Designing a nanobody against a Streptomyces DUF5655 protein

The target is a DUF5655 domain-containing protein from Streptomyces, possibly one domain of it: MPSVTGQPTAIKRAHRGGAGLPSTRKRDGAMTELVEAVDEVLLGIGDGVTRVQRKQYVAYQRLRNFACVCPPQHTKLLVYLKADPKEVDLVPGFTRDVTGLGHHGTGDLEVQLRTERDLDRARDVFRASYAAA

The starting nanobody, numbered sequentially rather than by an antibody scheme, is: QVQLQESGGGLVQPGGSLRLSCAASGLTYFFYDMSWYRQAPGKERELVATTDDVDGETQYADSVKGRFTISRDNAKNTVSLQMNSLKPEDTAVYYCNLKLLYSDGSENYWGQGTQVTVSS

The two are predicted to dock like this:
Amino acid sequence: MPSVTGQPTAIKRAHRGGAGLPSTRKRDGAMTELVEAVDEVLLGIGDGVTRVQRKQYVAYQRLRNFACVCPPQHTKLLVYLKADPKEVDLVPGFTRDVTGLGHHGTGDLEVQLRTERDLDRARDVFRASYAAA
Amino acid sequence: QVQLQESGGGLVQPGGSLRLSCAASGLTYFFYDMSWYRQAPGKERELVATTDDVDGETQYADSVKGRFTISRDNAKNTVSLQMNSLKPEDTAVYYCNLKLLYSDGSENYWGQGTQVTVSS
């Protein structure tokens, strides 16, 4: 009989529903630092920005969402923008048109960030999304 | 390194009240949930209350509904548990839990625990 490990019965958290075993994959903090850097950029992008925590993403709003930041994956962070993908020069691995695709958050332009350099590259499209809100 | 510090435990008579507090330090990330668990001797650790700052949602174990209230102060990275109308069966070590959320998993952090004893 396996030892009862003190893993509590979760009433809503997926870790317990994910076969009852905790993840052993270690994180080095780079993605959490990137989330913090993105937060700083978006809060400072212009006047009147509010941040709203949602279950599956953080929304950055003027009157409505202009950016939705998802919890990071192991090596990348996804941001969804209100910018029109047809007005963006899409770059594979960086910007993607997700019109009509299911995702958490709102917005038809997906931006993939792996580093702060990617964040620097994304500033103009973040600004465009903010302006269009 | 995330660290959790619980406080507020103690000995109280049936019908009494206690307020537990848990402060998180070393936290530089904002995709996380905080919860209280408890473990009585010889029993498995069980979820008592969790707060999802999203949409103001909270959840409680059936045995504590109406008596316990969880609240969260994100500015201080602190979660509290107000425990009223305490009963002997509430006697346990209470643990603070912080769960960092990623899109492809989570990481759990646990406090050292604080003893709550409800006895005449």
């Amino acid at each position: 009989m396996p030892s009862v490990t003190g893993q509590p019965t979760a009433i809503k958290r997926a870790h317990r529903g994910g076969a009852g075993l905790p993840s052993t994959r270690k994180r080095d903090g780079a993605m959490t630092e990137l989330v913090e850097a993105v937060d700083e950029v978006l809060l400072g992008i212009g006047d009147g920005v509010t941040r709203v925590q949602r279950k599956q993403y953080v929304a950055y709003q003027r009157l409505r969402n202009f950016a939705c930041v998802c919890p990071p994956q192991h090596t990348k962070l996804l941001v969804y923008l209100k910018a029109d993908p047809k007005e963006v020069d899409l770059v594979p691995g960086f910007t993607r048109d997700v019109t009509g695709l299911g995702h958490h958050g709102t917005g038809d332009l997906e931006v993939q960030l792996r580093t702060e350099r990617d964040l620097d590259r994304a500033r103009d499209v973040f600004r465009a999304s903010y302006a269009a809100a | 390194q995330v660290q959790l510090q619980e406080s507020g435990g103690g000995l109280v008579q049936p019908g009494g009240s206690l307020r537990l507090s848990c402060a998180a330090s070393g936290l530089t990330y904002f995709f996380y949930d905080m919860s209280w668990y408890r473990q009585a001797p010889g029993k498995e650790r069980e979820l008592v209350a969790t707060t999802d700052d999203v949409d103001g949602e909270t959840q409680y174990a059936d045995s504590v509904k109406g008596r316990f209230t969880i609240s969260r102060d994100n500015a201080k990275n602190t979660v509290s548990l107000q425990m009223n109308s305490l009963k002997p069966e509430d006697t346990a070590v209470y643990y603070c839990n912080l769960k960092l959320l990623y899109s492809d998993g989570s990481e759990n952090y646990w406090g050292q625990g604080t003893q709550v004893t409800v006895s005449s």

None of these binders has been made or tested, and every structure and outcome is a computed prediction.

Is there any binding benefit from G105Y? None: it is a predicted liability. The binder's Gly105, in CDR3, only grazes the target's Arg27, and with tyrosine there the complex cannot be placed reliably. The loop may need glycine's small size or flexibility. The starting design remains the current lead.

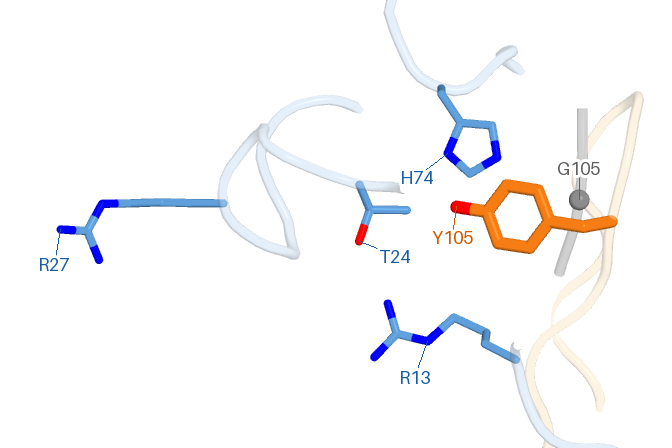
G105Y near the target's Arg27 and His74, with the old side chain gray, the new one orange and target residues blue. Dashes in these pictures mark polar contacts in a single prediction; the text goes by what most predictions agree on, which may be fewer bonds.

Were the binder to carry Y102F, how would it fare? Likely on par with the current lead, which stays. Either ring at this CDR3 position rests against the target's Arg27, Thr32 and Pro72, so the hydroxyl seems dispensable. The binder moves and its Glu107 gains a salt bridge to Arg27, without a net advantage.

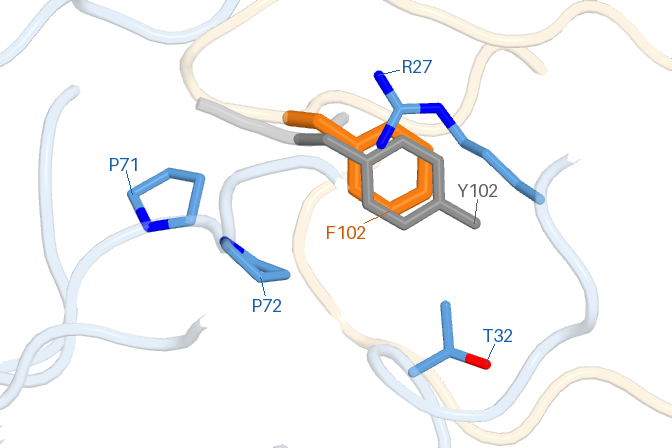
Y102F with the target's Arg27, Thr32 and Pro72.

Suppose we are considering ordering S103L. Does it bind better or worse? Neither; predicted binding is about the same. In CDR3, Ser103 hydrogen-bonds to the backbone of the target's Pro71 and Pro72. Leucine, in an altered pose, keeps the backbone-to-backbone bond with Pro72 and trades the side-chain bonds for packing against Pro71 and Gln73. The exchange appears even, and serine stays.

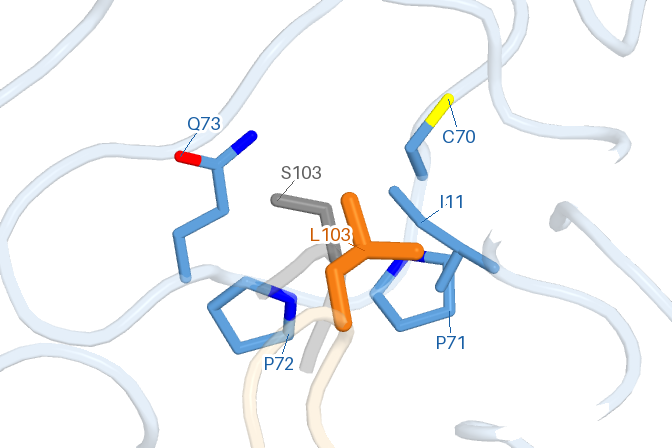
S103L beside the target's Pro71, Pro72 and Gln73.

Does D104S strengthen or weaken the complex? It is predicted to weaken it. The binder's Asp104, also in CDR3, forms a salt bridge with the target's Arg27, lies against Gln73 and hydrogen-bonds to the backbone of His74. The serine variant has no dependable pose, probably because a short, neutral side chain cannot replace the charge pairing. Aspartate stays.

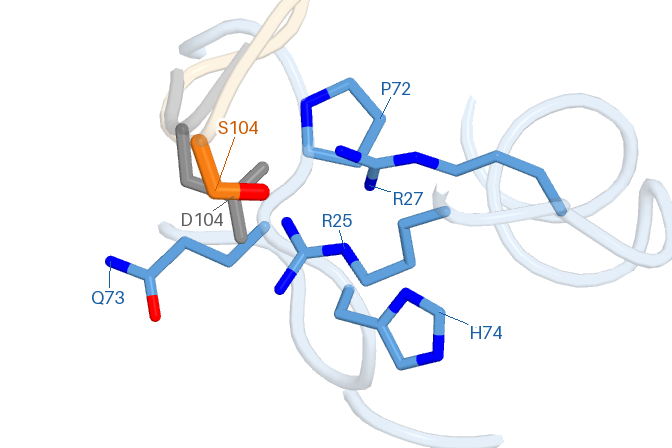
D104S laid onto the earlier pose, with the target's Arg27, Gln73 and His74.

Would D55E make a stronger or a weaker candidate? Neither; it is modelled as equivalent. Asp55, in CDR2, has no consistent contact with the target. The longer glutamate just brushes the target's Lys55 as the binder repositions, apparently too little to matter, and the change is not kept.

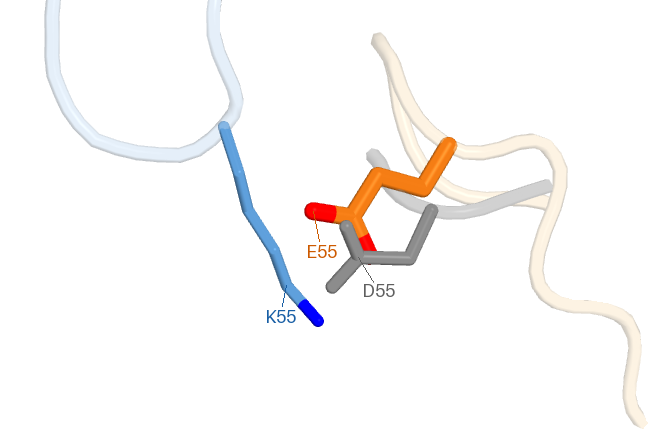
D55E near the target's Lys55, with the old binder laid onto the new pose.

If D33Y were made, would binding suffer? Yes, it is expected to. Asp33, in CDR1, lies against the target's Arg13 and forms a salt bridge with it. Tyrosine removes the charge and adds bulk, either of which could explain why no trustworthy pose emerges. The current lead is unchanged.

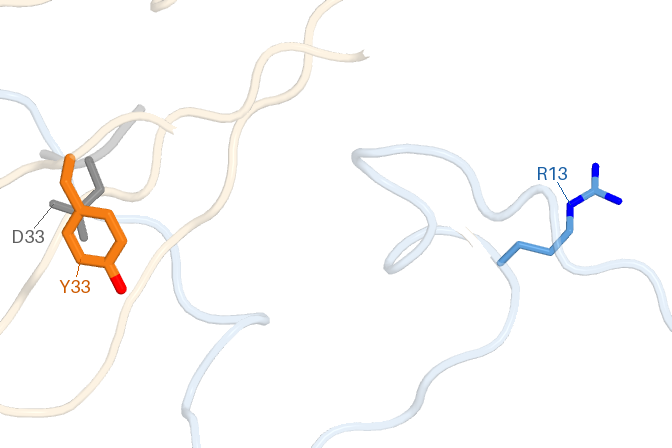
D33Y beside the target's Arg13.

Does D53N bring any benefit? Yes, a predicted one. The binder's Asp53, in CDR2, has no lasting contact, and asparagine only skims the target's Gln53. The pose adjusts, and the binder's Ser103 now packs against the target's Pro71. These small differences do not clearly explain the gain, though shedding an unpaired charge may help. This variant becomes the current lead.

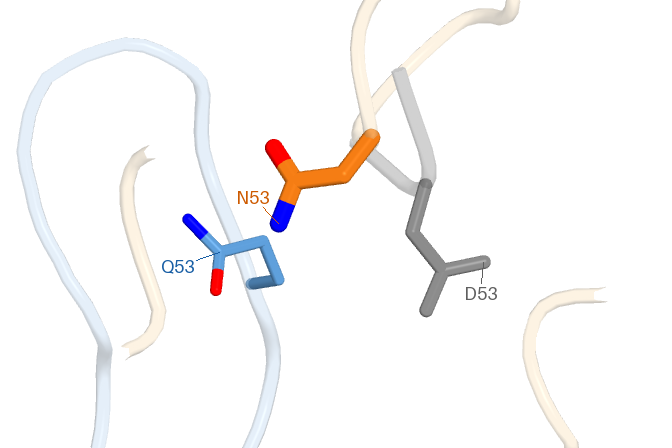
D53N near the target's Gln53.

How would S103L fare now, alongside Asn53? Likely better than the current lead. Serine already touches the target's Pro71 and hydrogen-bonds to Pro72. With the binder reseated, leucine keeps the backbone bond and spreads across Thr9, Ala10, Pro71, Pro72 and Gln73, bridging two target loops. That wider nonpolar contact plausibly supplies the gain. The same change was neutral earlier, so its value appears to depend on its surroundings. The current lead now carries D53N and S103L.

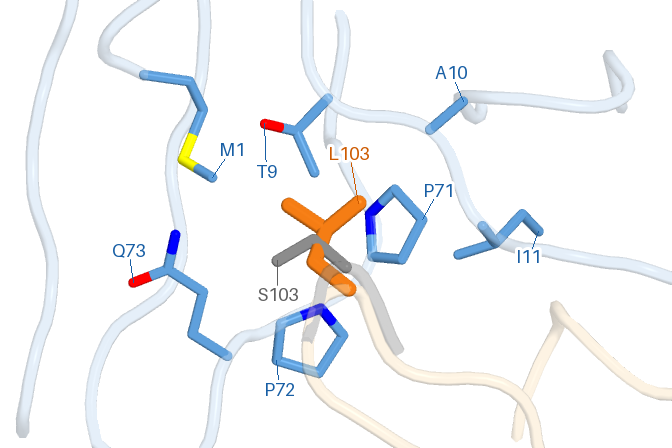
S103L among the target's Thr9, Ala10, Pro71, Pro72 and Gln73.

If we ordered D104A, should we expect better or worse binding? Far worse. Alanine can supply neither Asp104's salt bridge to the target's Arg27 nor a side-chain hydrogen bond to the His74 backbone, and the complex has no reliable arrangement. Together with the serine trial, this suggests that the carboxylate anchors CDR3. It stays.

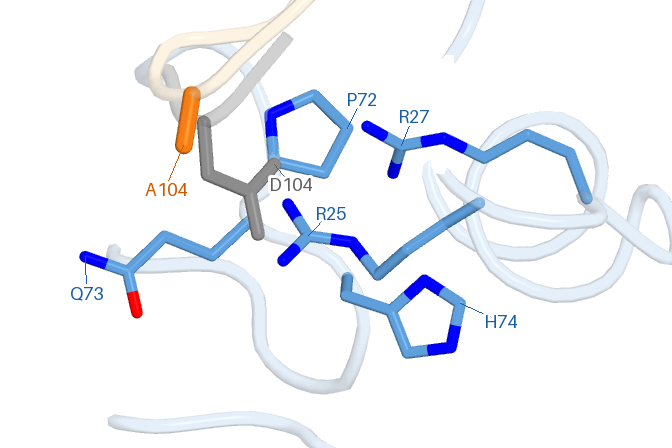
D104A laid onto the earlier pose, with the target's Arg27, Gln73 and His74.

Does L103T strengthen or weaken the complex? It weakens the modelled complex. Threonine still meets the target's Thr9 and Ala10, but loses leucine's contacts with Pro71, Pro72 and Gln73, including the backbone hydrogen bond. A short side chain that branches close to the backbone seems unable to span both loops. Leucine is retained.

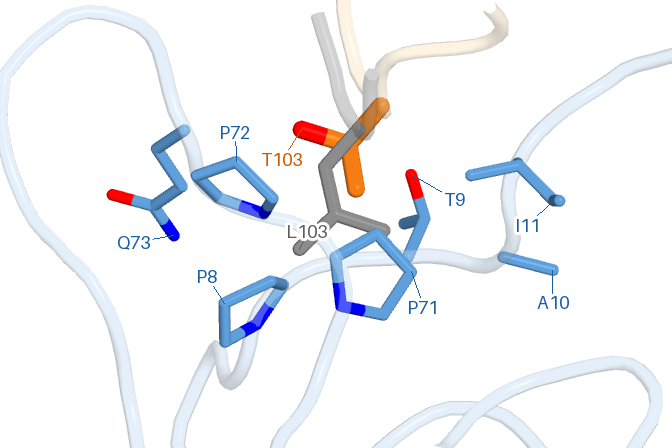
L103T with the target's Thr9, Ala10, Pro71, Pro72 and Gln73.

Is Y32G a stronger or a weaker candidate? Much weaker, by prediction. Tyr32, in CDR1, has only a glancing contact with the target's Arg13, yet the glycine variant finds no dependable pose. So light a contact hardly explains the loss. Perhaps the ring supports the shape of CDR1, which glycine would loosen. Tyrosine stays.

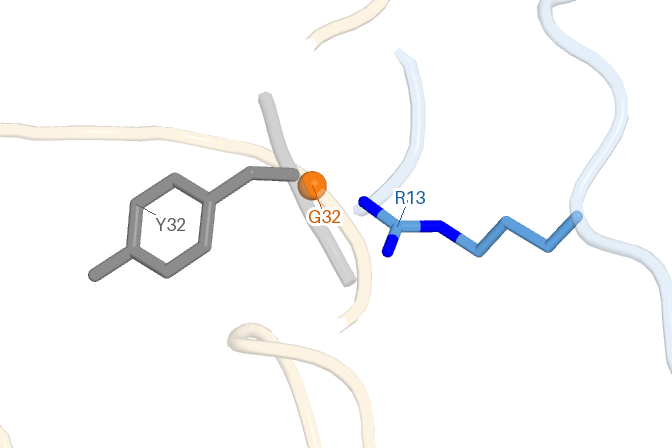
Y32G laid onto the earlier pose, near the target's Arg13.

Would binding suffer with F31Y? Yes, predicted binding suffers greatly. Phe31, in CDR1, nestles among the target's Ile11, Tyr57, Val58, Cys70 and Pro71. Tyrosine leaves Ile11 and Cys70, reaches toward Gln53, Arg54 and Lys55, and hydrogen-bonds to the backbone of Arg54 and Tyr57.

The binder shifts too. Its Tyr102 and Asp104 gain contacts, but its Thr28 loses a hydrogen bond to the target's Glu36, and its Glu57 loses a salt bridge to the target's Lys55. The largely nonpolar pocket probably cannot accommodate a hydroxyl without displacing the ring. Phenylalanine stays.

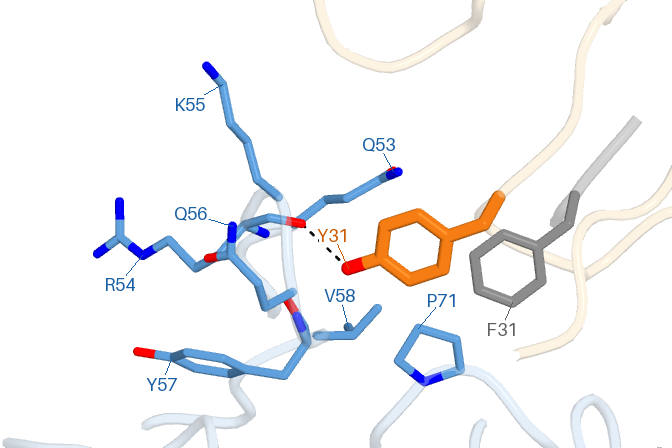
F31Y with the target's Arg54, Lys55, Tyr57, Val58 and Pro71.

Is anything gained from Y29N? No, it is a severe predicted liability. Tyr29, in CDR1, covers the target's Thr32, Val35 and Pro72, where a helix meets a loop. Asparagine is smaller and polar, presumably a poor cover for this patch, and the variant cannot be placed with confidence. The current lead stands.

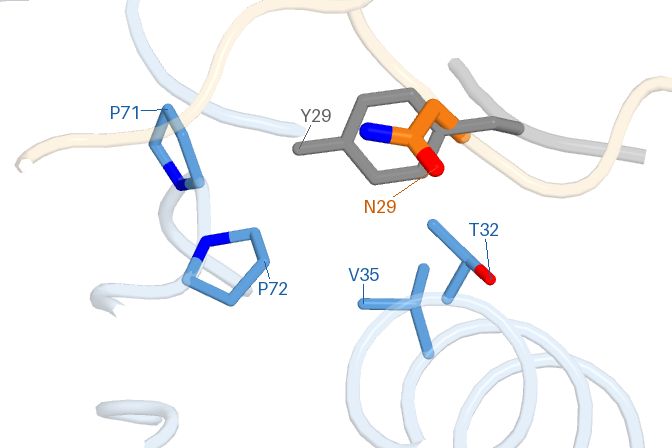
Y29N laid onto the earlier pose, with the target's Thr32, Val35 and Pro72.

Were the binder to carry S106E, how would it compare? Likely better. Ser106, in CDR3, makes only slight contact with the target's Arg27, whereas glutamate lies against Ser23 and hydrogen-bonds to its backbone. The binder's Glu107 also gains a hydrogen bond to the Arg27 backbone, and its Asn108 settles against Pro22. The longer side chain seems to help fasten CDR3 along this target loop, although it forms no salt bridge. S106E joins D53N and S103L in the current lead.

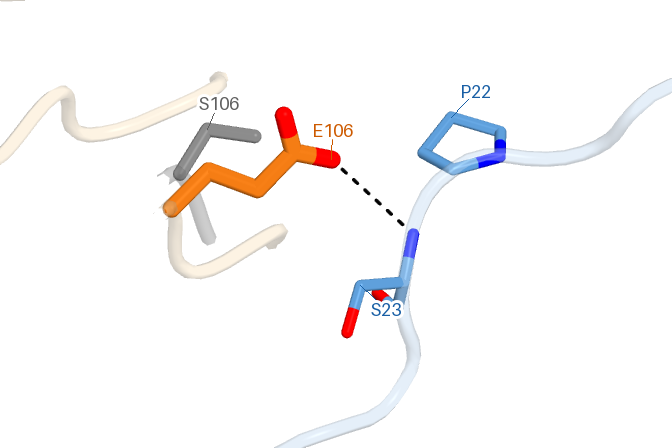
S106E beside the target's Pro22 and Ser23.

Say we order G105I: does it bind better or worse? Far worse is the prediction. Gly105 still scarcely meets the target's Arg27, and isoleucine, like tyrosine, leaves the pose unresolved. With both an aromatic and an aliphatic replacement faring poorly, limited room or a need for glycine's backbone freedom looks likely. Glycine stays.

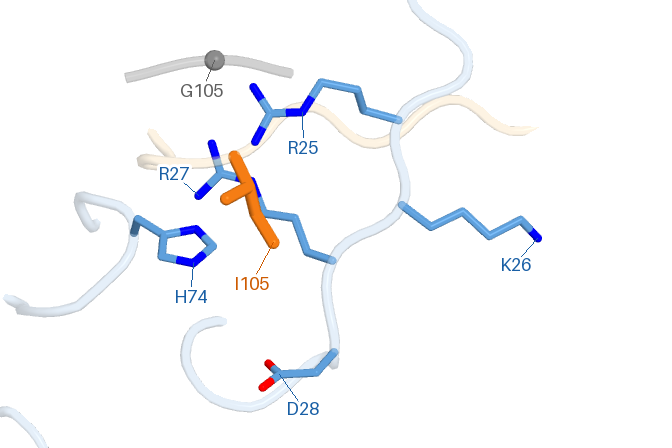
G105I laid onto the earlier pose, near the target's Arg25, Lys26, Arg27 and His74.

Does F30Y strengthen or weaken the complex? The prediction is that it weakens it. Phe30, in CDR1, sits against the target's Val35, Asp39, Arg51 and Val58, and its backbone hydrogen-bonds to Gln53. Tyrosine keeps all of this and adds a hydrogen bond to Asp39, so the contacts do not account for the loss. Possibly that bond fails to repay the cost of taking polar groups out of water. The change is dropped.

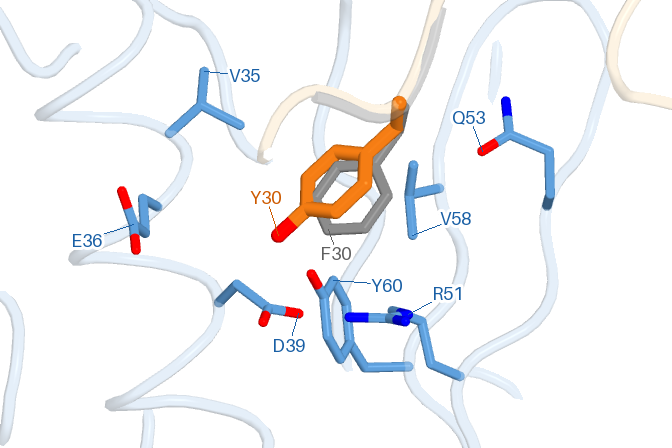
F30Y among the target's Val35, Asp39, Arg51, Gln53 and Val58.

Would Y29F be a stronger or a weaker candidate? Far weaker, the prediction suggests. Phenylalanine abandons Tyr29's place on the target's Thr32, Val35 and Pro72 and ends up against Lys55 and Gln56. In this different pose the binder's Thr28 loses its hydrogen bond to Glu36, and its Phe30 and Tyr37 part from Arg51 and Pro22, respectively. A ring alone appears insufficient, although no hydrogen bond from the hydroxyl is seen to explain why. Tyrosine stays.

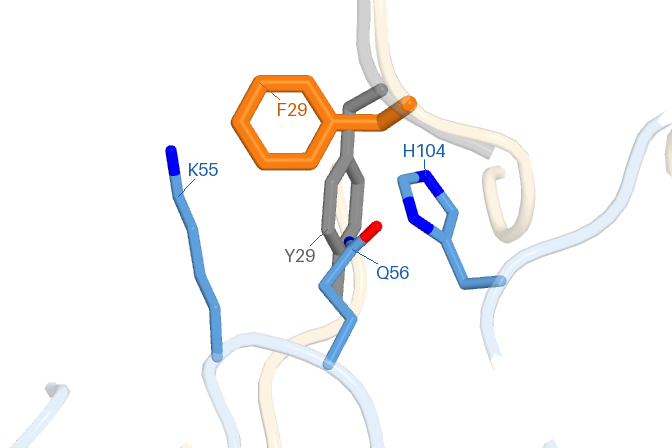
Y29F near the target's Lys55 and Gln56, with the old binder laid onto the new pose.

The best design overall carries D53N, S103L and S106E. It has a confidently modelled interface and is predicted to bind far better than the starting nanobody.

Its sequence is: QVQLQESGGGLVQPGGSLRLSCAASGLTYFFYDMSWYRQAPGKERELVATTDNVDGETQYADSVKGRFTISRDNAKNTVSLQMNSLKPEDTAVYYCNLKLLYLDGEENYWGQGTQVTVSS

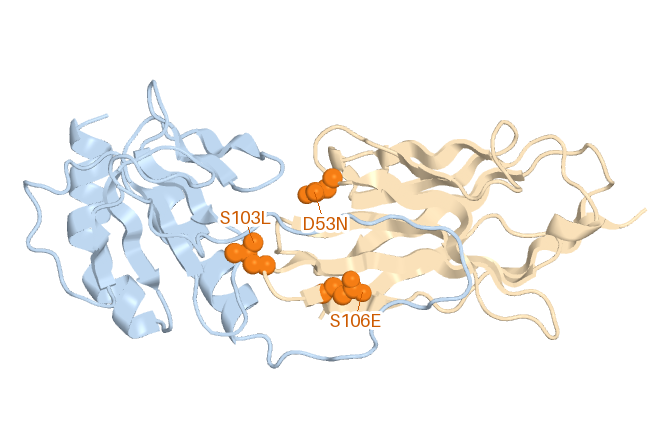
The whole final complex, with the target pale blue, the binder pale orange and the side chains that differ from the start as orange spheres.

So what does this target want from a binder? In CDR1, the predictions favor specific aromatic side chains: Tyr29 over the target's Thr32, Val35 and Pro72, Phe30 against Val35 and Val58, and Phe31 in the pocket around Ile11, Tyr57 and Cys70. They also favor keeping Tyr32. The target's basic residues are met by acidic ones, with the binder's Asp33 paired to Arg13 and its Asp104 to Arg27. In CDR2, Asp55 and Glu57 pair with the target's Lys55 in the final model, while position 53 does better with neutral asparagine, which there hydrogen-bonds to Arg13.

In CDR3, the predictions accept tyrosine or phenylalanine at 102. They favor leucine at 103, alongside Asn53, to bridge the target's Thr9 and Pro72 loops, glycine at 105, and glutamate at 106 to reach the Ser23 backbone. They disfavor removing the charge at 33 or 104, putting bulk at 105, threonine at 103 or glycine at 32, replacing Tyr29, and adding a hydroxyl at 30 or 31, even when it brings a new hydrogen bond.